The target was enoyl-CoA hydratase 1, a bacterial enzyme, and the starting design was a 67-residue minibinder.

Target sequence: MITLSGIDDIKARVGQELGVSDWVEVTQDDIDKFADATGDHQWIHVDVERAKDTPFGGTIAHGFYTLSLVPRLSYELYTIENVAFALNYGANRVRFPSPLKVGSKVRMRCTVANVEDVPGGIQLTTTCTFETEGGDKPVCVAETLTRVFSG

Starting design: GERLERTIEKNKRKLGKENNVSEDNITVVLQKVDGKYLLVFFVKIETEEGDNLEVIKEVEVSEETVQ

This is the structural model for those sequences.
Amino acid sequence: MITLSGIDDIKARVGQELGVSDWVEVTQDDIDKFADATGDHQWIHVDVERAKDTPFGGTIAHGFYTLSLVPRLSYELYTIENVAFALNYGANRVRFPSPLKVGSKVRMRCTVANVEDVPGGIQLTTTCTFETEGGDKPVCVAETLTRVFSG
Amino acid sequence: GERLERTIEKNKRKLGKENNVSEDNITVVLQKVDGKYLLVFFVKIETEEGDNLEVIKEVEVSEETVQ
């Protein structure tokens, strides 16, 4: 875990990798809960028997499930201190280049892509890349935006 | 059977044209769901960052067509 102490420290990190999270197992139970919460019950995510008889060989996670892990896994990598507050502001580009098969493990790698001034603080752009165990292509790539206010 | 194969080929040709993709990137599986036979067509989407598959069409076929 890295401590980012104040806005000047964050600005000094542009181009640096903040870290890589631990592996998270993608479980059918969690995907079913995500489907229930969002209303997206497309059979490829929730119908285990039907999904086995496909080129995937089983169910796959919603792309947005993987993206939703960003806040949780970011906590493993860094904290922001000596600021008034930080805000999960949004995302620029999000892509899901490869499917995430249920039962596999996924982890998140973050790099500081950019920092720009905004009224009262900065906007931190982080590139978050989701990798699978044994896979050579990402399952999600997201540019996430955090606004950090100095007070 | 021969009917099934012709049905698959017809749909791949139509889907390839409609979606502007090569027929070679279209995969089909035959599934039996709730007593019905379905042809489920997938398209392979290739990018610089990875390859993915998307369901693009489901076509119900009769048992006679499957045989």

The site combined a largely nonpolar patch (Trp43, Pro55 and Phe56), the charged residues Arg50 and Asp53, and a stretch running from Arg95 into a loop containing Pro97 and Pro99. The binder faced it with three strands. All structures described here, and every gain, loss or lack of change, were estimated by computation and not measured. Each mutant was compared with the working design, the best found up to that point.

The first mutant combined Arg6 to Lys, Asn52 to Asp and Ser62 to Pro, and was predicted to bind much more weakly. Of these binder residues only Asn52 had engaged the target, hydrogen bonding to the backbone of Phe96 and lying against Ser98 and Pro99. No reliable complex was obtained, and the loss could not be assigned to any one replacement.

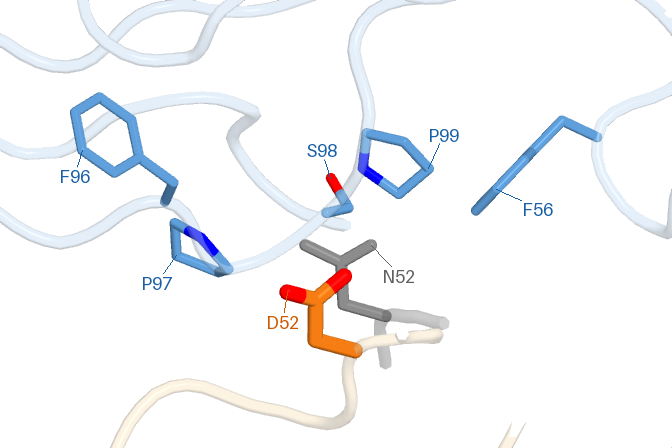
Asn52 to Asp near target Phe96, Pro97, Ser98 and Pro99, with the old side chain in gray, the new one in orange and target residues in blue. Each close-up shows one of several predicted models, with close polar atoms joined by dashes; some don't hold up in repeat predictions, and the text doesn't count them.

With Glu54 to Trp, predicted affinity rose sharply. The glutamate, on the binder's third strand, had made no persistent contact, whereas the tryptophan packed against target Phe56 and Pro99. Its broad ring probably covered nonpolar surface that a carboxylate suited poorly. The surrounding interface also adjusted. Binder Thr27 reached Pro55, Phe42 reached Trp43 and Glu49 formed a salt bridge with Arg93, while Glu49 left Pro97 and the hydrogen bonds from Asp51 and Asn52 to the backbone of Pro97 and Phe96, respectively, were lost. This mutant became the working design.

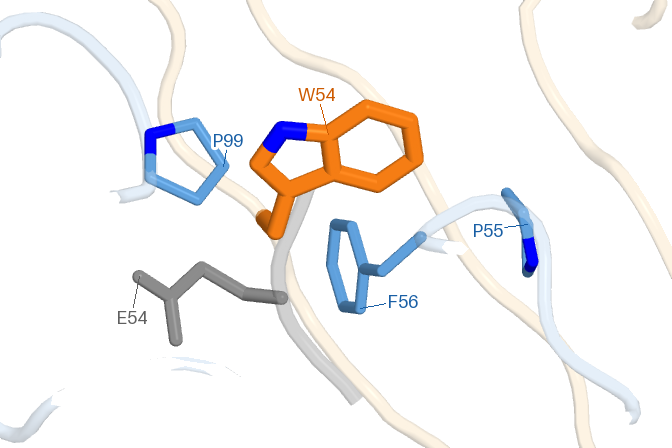
Glu54 to Trp beside target Pro55, Phe56 and Pro99.

Asp24 to Lys gave a far poorer predicted binder. Asp24 lay in a binder loop with no lasting hold on the target, yet the mutant could not be placed with confidence. The contacts did not explain this result.

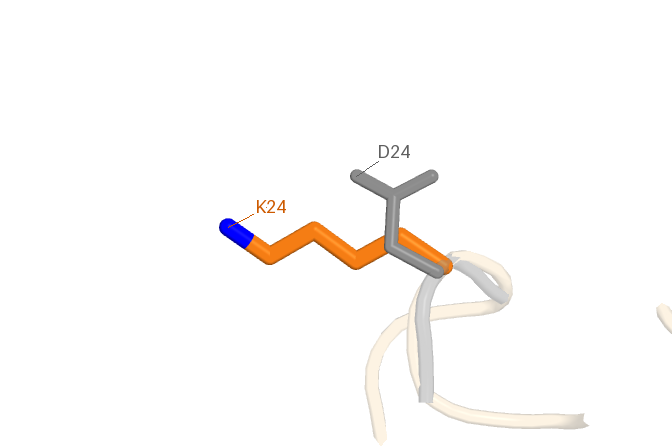
Asp24 to Lys, overlaid on the earlier design's pose, with no target residue near enough to show.

The combination of Val29 to Asn, Trp54 to Asn and Glu58 to Ile was predicted to be severely damaging. In the working design, Val29 rested on target Asp53, Trp54 covered Phe56 and Pro99, and Glu58 made both a hydrogen bond to Trp43 and a salt bridge to Arg50. The mutant had no dependable binding mode. Losing either the large ring or the carboxylate could plausibly have caused this, but their effects were not separated.

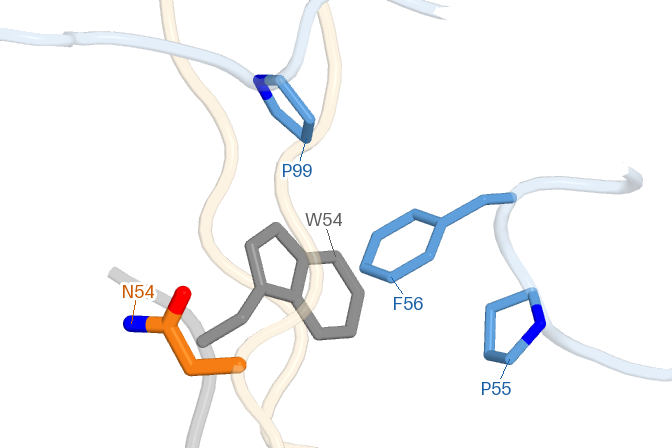
Trp54 to Asn, overlaid on the earlier design's pose, with target Pro55, Phe56 and Pro99.

A mutant carrying only Trp54 to Tyr was expected to be a much weaker binder. Although tyrosine is also aromatic, no well-defined complex remained to take the place of the packing on target Phe56 and Pro99. The patch therefore seemed to need the size or shape of the fused indole rings, which a single ring with a polar hydroxyl did not supply.

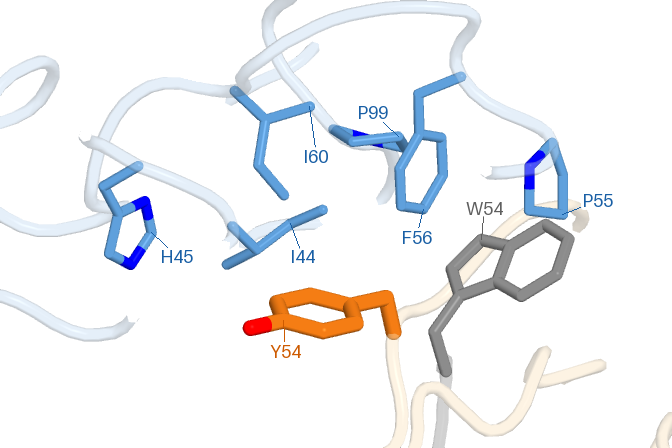
Trp54 to Tyr among target Ile44, His45, Pro55, Phe56, Ile60 and Pro99.

Thr7 to Leu was predicted to be tolerated, with little change either way. Neither side chain at this position in the binder's helix made regular contact with the target, so the added hydrophobicity apparently had nothing to act on. The replacement was not kept.

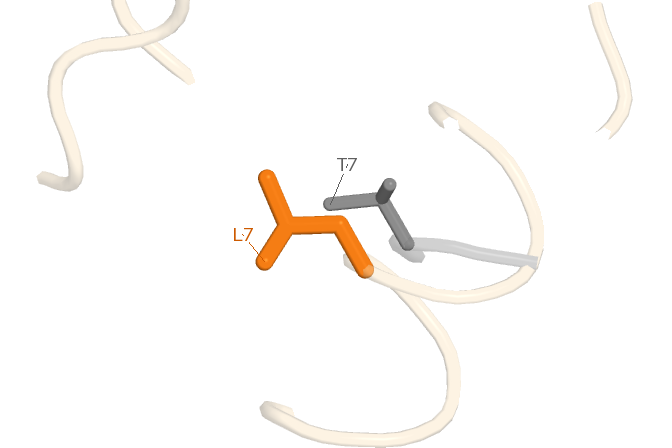
Thr7 to Leu, with no target residue within drawing distance.

When Leu38 to Glu, Glu49 to Ala and Trp54 to Asn were made together, predicted affinity fell steeply. Leu38 had only grazed target Arg50, but Glu49 had paired with Arg93 and Trp54 had packed on Phe56 and Pro99. The position of the mutant on the target was uncertain. The result agreed with a need for tryptophan at position 54, although the other replacements may have contributed.

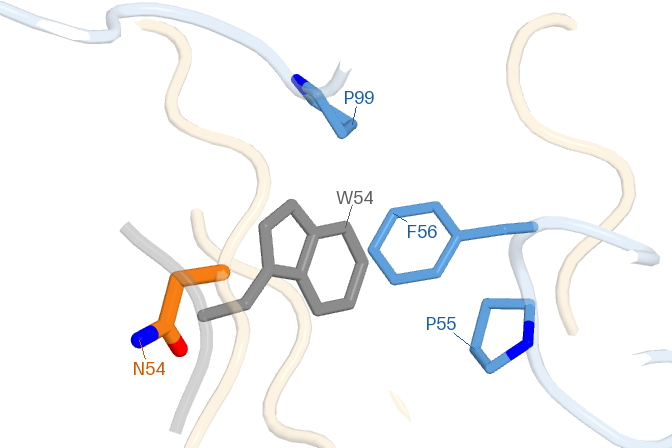
Trp54 to Asn facing target Pro55, Phe56 and Pro99.

Glu49 to Gln, on its own, was predicted to weaken binding greatly. Glutamine preserves the length and much of the polarity of glutamate, but lacks the charge needed for the salt bridge with target Arg93. Since no credible complex was found, the negative charge on this binder loop appeared to be important for docking.

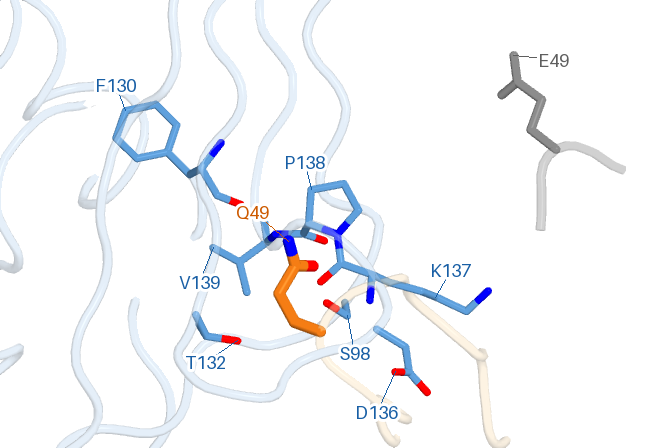
Glu49 to Gln, overlaid on the earlier design's pose, with target residues including Ser98, Asp136, Lys137 and Pro138.

Predicted affinity was essentially unchanged by Gln31 to Met. The glutamine, on the first strand, had packed against target Arg50 and hydrogen bonded to it, including to its backbone, and to the backbone of Asp53. Methionine gave up these bonds but packed on both Trp43 and Arg50. Nonpolar contact seemed to compensate for the polar bonds, and the working design retained Gln31.

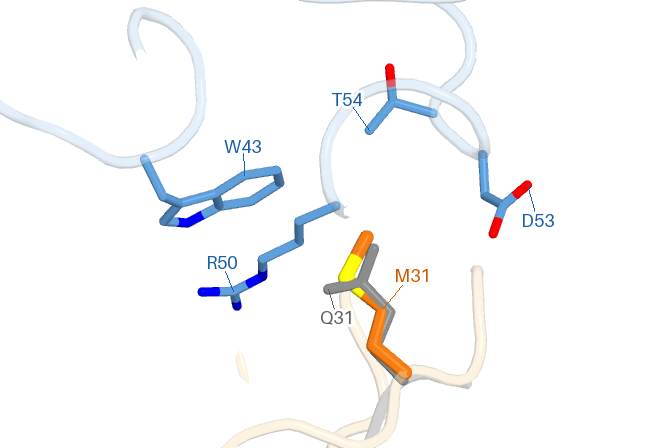
Gln31 to Met near target Trp43, Arg50, Asp53 and Thr54.

Asp51 to Phe produced a markedly poorer predicted binder. In the working design the aspartate formed a salt bridge with target Arg95 and lay against Pro97. Phenylalanine packed on both residues, but could not pair with the arginine's charge. As at position 49, an acid seemed to matter here, and aromatic packing did not make up for it.

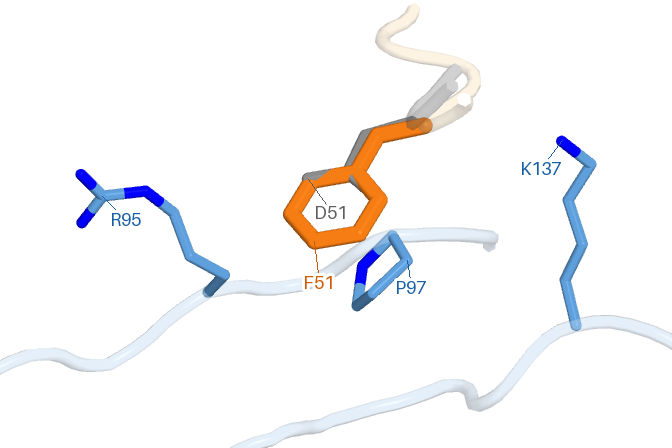
Asp51 to Phe with target Arg95, Pro97 and Lys137.

The mutant with Thr27 to Gly, Phe42 to Leu and Glu58 to Ile was expected to be a far weaker binder. Thr27 had rested on target Pro55, Phe42 had spanned Trp43, Thr54, Pro55 and Phe56, and Glu58 had held Trp43 and Arg50. No convincing complex survived. The replacements reduced nonpolar bulk and removed a charge at the same time, and glycine may also have loosened the first strand, so no single cause could be identified.

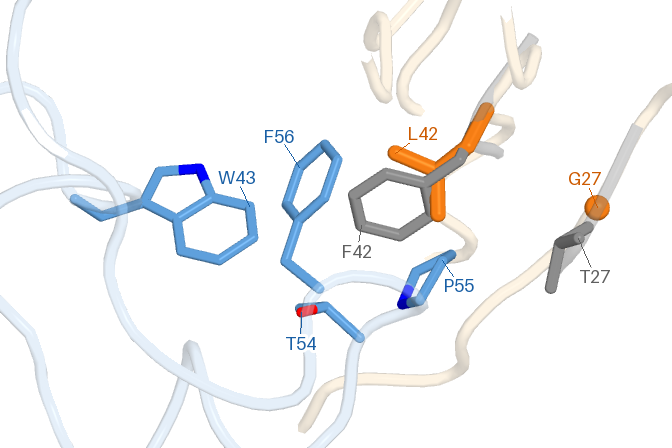
Phe42 to Leu and Thr27 to Gly, overlaid on the earlier design's pose, with target Trp43, Thr54, Pro55 and Phe56.

Glu46 to Gln was predicted to be about neutral and was not adopted. The glutamate, on the second strand, had merely brushed target Lys137, and the glutamine made no consistent contact. The contrast with the same replacement at position 49 suggested that a charge mattered more when it was held in a salt bridge.

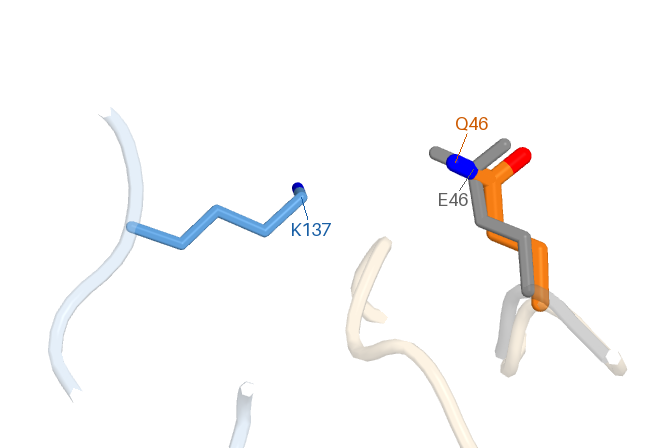
Glu46 to Gln near target Lys137.

Leu30 to Lys gave an equally good predicted binder, within a small margin. Both side chains made only glancing contact with target Asp53. The lysine formed no salt bridge with this acid, presumably because it was poorly placed to do so, and Leu30 stayed.

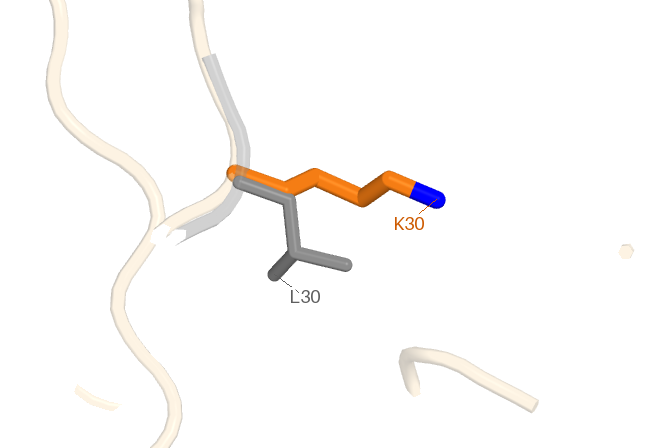
Leu30 to Lys, with no target residue close enough to appear.

Together, Phe42 to Met, Asn52 to Gln and Glu58 to Ala caused a large fall in predicted affinity. Phe42 and Glu58 had engaged the region around target Trp43, while Asn52 in the working design made a main-chain hydrogen bond with Pro97 and lay against Lys137. The mutant could not be docked reliably. Every mutant so far that lacked Glu58 had fared badly, but always with other replacements present.

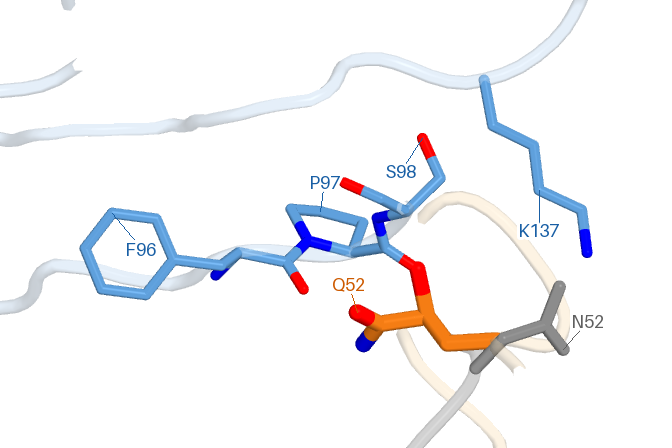
Asn52 to Gln beside target Phe96, Pro97, Ser98 and Lys137.

The combination of Lys12 to Ile, Val33 to Ser and Asn52 to Asp was predicted to bind about as tightly as the working design. Position 12 stayed clear of the target, and Ser33 kept only a trace of the valine's packing on Arg50. Asp52 preserved the contacts of the asparagine and added a salt bridge with target Lys137. A gain and a loss may have cancelled, or both may have been small. None of these replacements was carried forward from this mutant.

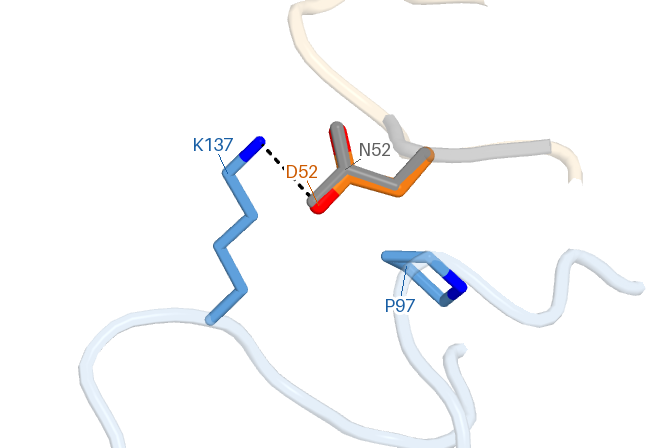
Asn52 to Asp next to target Pro97 and Lys137.

Asp51 to Ser, Asn52 to Arg and Glu58 to Lys were jointly predicted to be highly damaging, and left no trustworthy model of the complex. They removed the binder's salt bridges from Asp51 to Arg95 and from Glu58 to Arg50, and put positive charges where the binder had faced Lys137 and Arg50. Lost attraction and new repulsion were a likely explanation, although the share of each replacement was unknown.

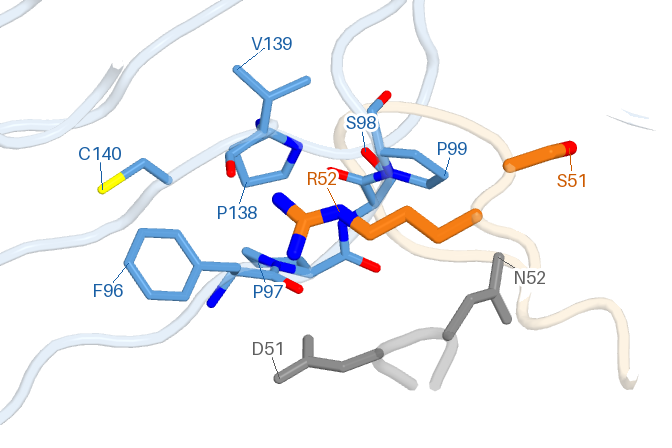
Asn52 to Arg and Asp51 to Ser, overlaid on the earlier design's pose, with target residues including Phe96, Pro97, Ser98 and Pro99.

The mutant carrying Val29 to Arg, Asp34 to Glu and Asn52 to Asp was predicted to bind more tightly. Arg29 kept the valine's packing on target Asp53 and added a salt bridge to it, while Asp52 again paired with Lys137 without losing the main-chain bond to Pro97. Loop position 34 had no stable contact before or after. The two new ion pairs offered a reasonable explanation, but neither was tested alone. This mutant became the working design, with all three replacements.

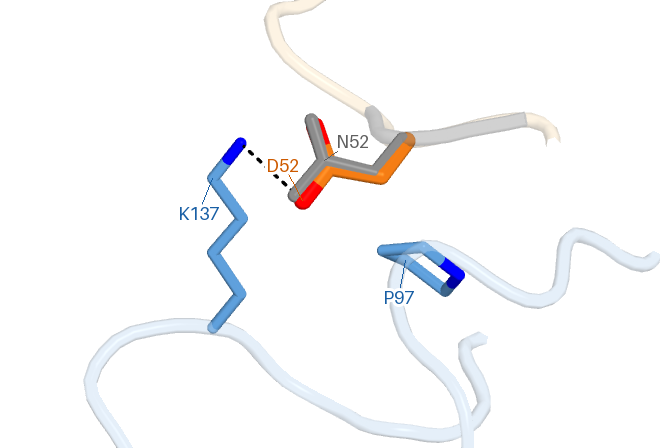
Asn52 to Asp with target Pro97 and Lys137.

Asn11 to Leu, Arg29 to Gln and Leu38 to Tyr together gave a poorer predicted binder. Gln29 hydrogen bonded to the backbone of target Asp53, in place of the arginine's salt bridge and packing. Tyr38 lost the leucine's faint contact with Arg50, and position 11 remained off the interface. Elsewhere, binder Gln31 lost its bond to the Asp53 backbone and Glu49 no longer packed on Arg95. The decline was consistent with a useful charge at position 29, though it did not isolate one.

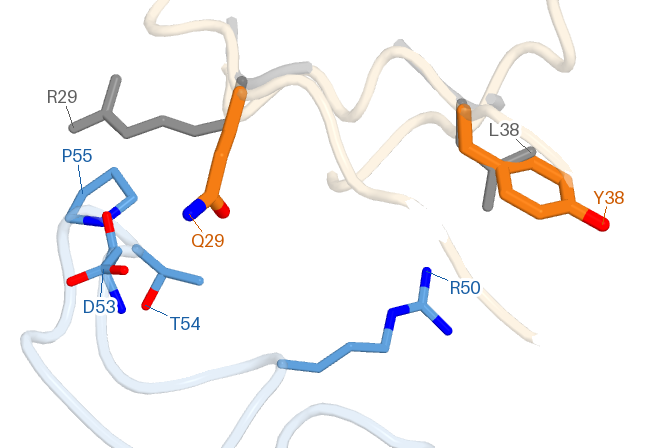
Arg29 to Gln and Leu38 to Tyr with target Arg50, Asp53, Thr54 and Pro55.

The best design overall therefore differed from the start by Val29 to Arg, Asp34 to Glu, Asn52 to Asp and Glu54 to Trp. It was expected to be a much stronger binder than the starting design, and its interface was modelled with confidence.

Final design: GERLERTIEKNKRKLGKENNVSEDNITVRLQKVEGKYLLVFFVKIETEEGDDLWVIKEVEVSEETVQ

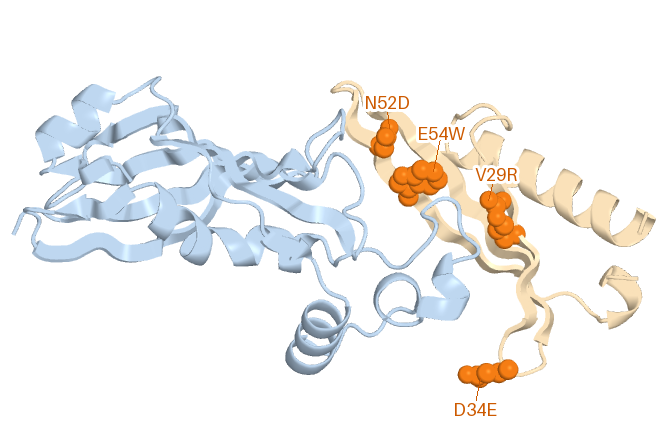
The final complex, with the target in pale blue, the binder in pale orange and the side chains that differ from the start as orange spheres.

Taken together, the predictions favored a binder that covered the target's nonpolar patch and matched the charges around it. The clearest preferences, each supported by a single replacement, were for tryptophan at binder position 54, over target Pro55, Phe56 and Pro99, and for acids at positions 49 and 51, facing Arg93 and Arg95. Evidence from combined replacements also favored Phe42 across the patch, Glu58 against Trp43 and Arg50, Arg29 against Asp53, and Asp52 against Lys137, with its main chain bonded to Pro97. Position 31 accepted either glutamine or methionine beside Arg50, and the replacements at positions 7, 30 and 46 mattered little. The predictions argued against a smaller side chain at position 54, even an aromatic one, against neutralizing the salt-bridging acids, and against positive charges opposite Arg50 and Lys137. They also disfavored lysine in place of Asp24, a reminder that a residue without target contacts was not necessarily free to change.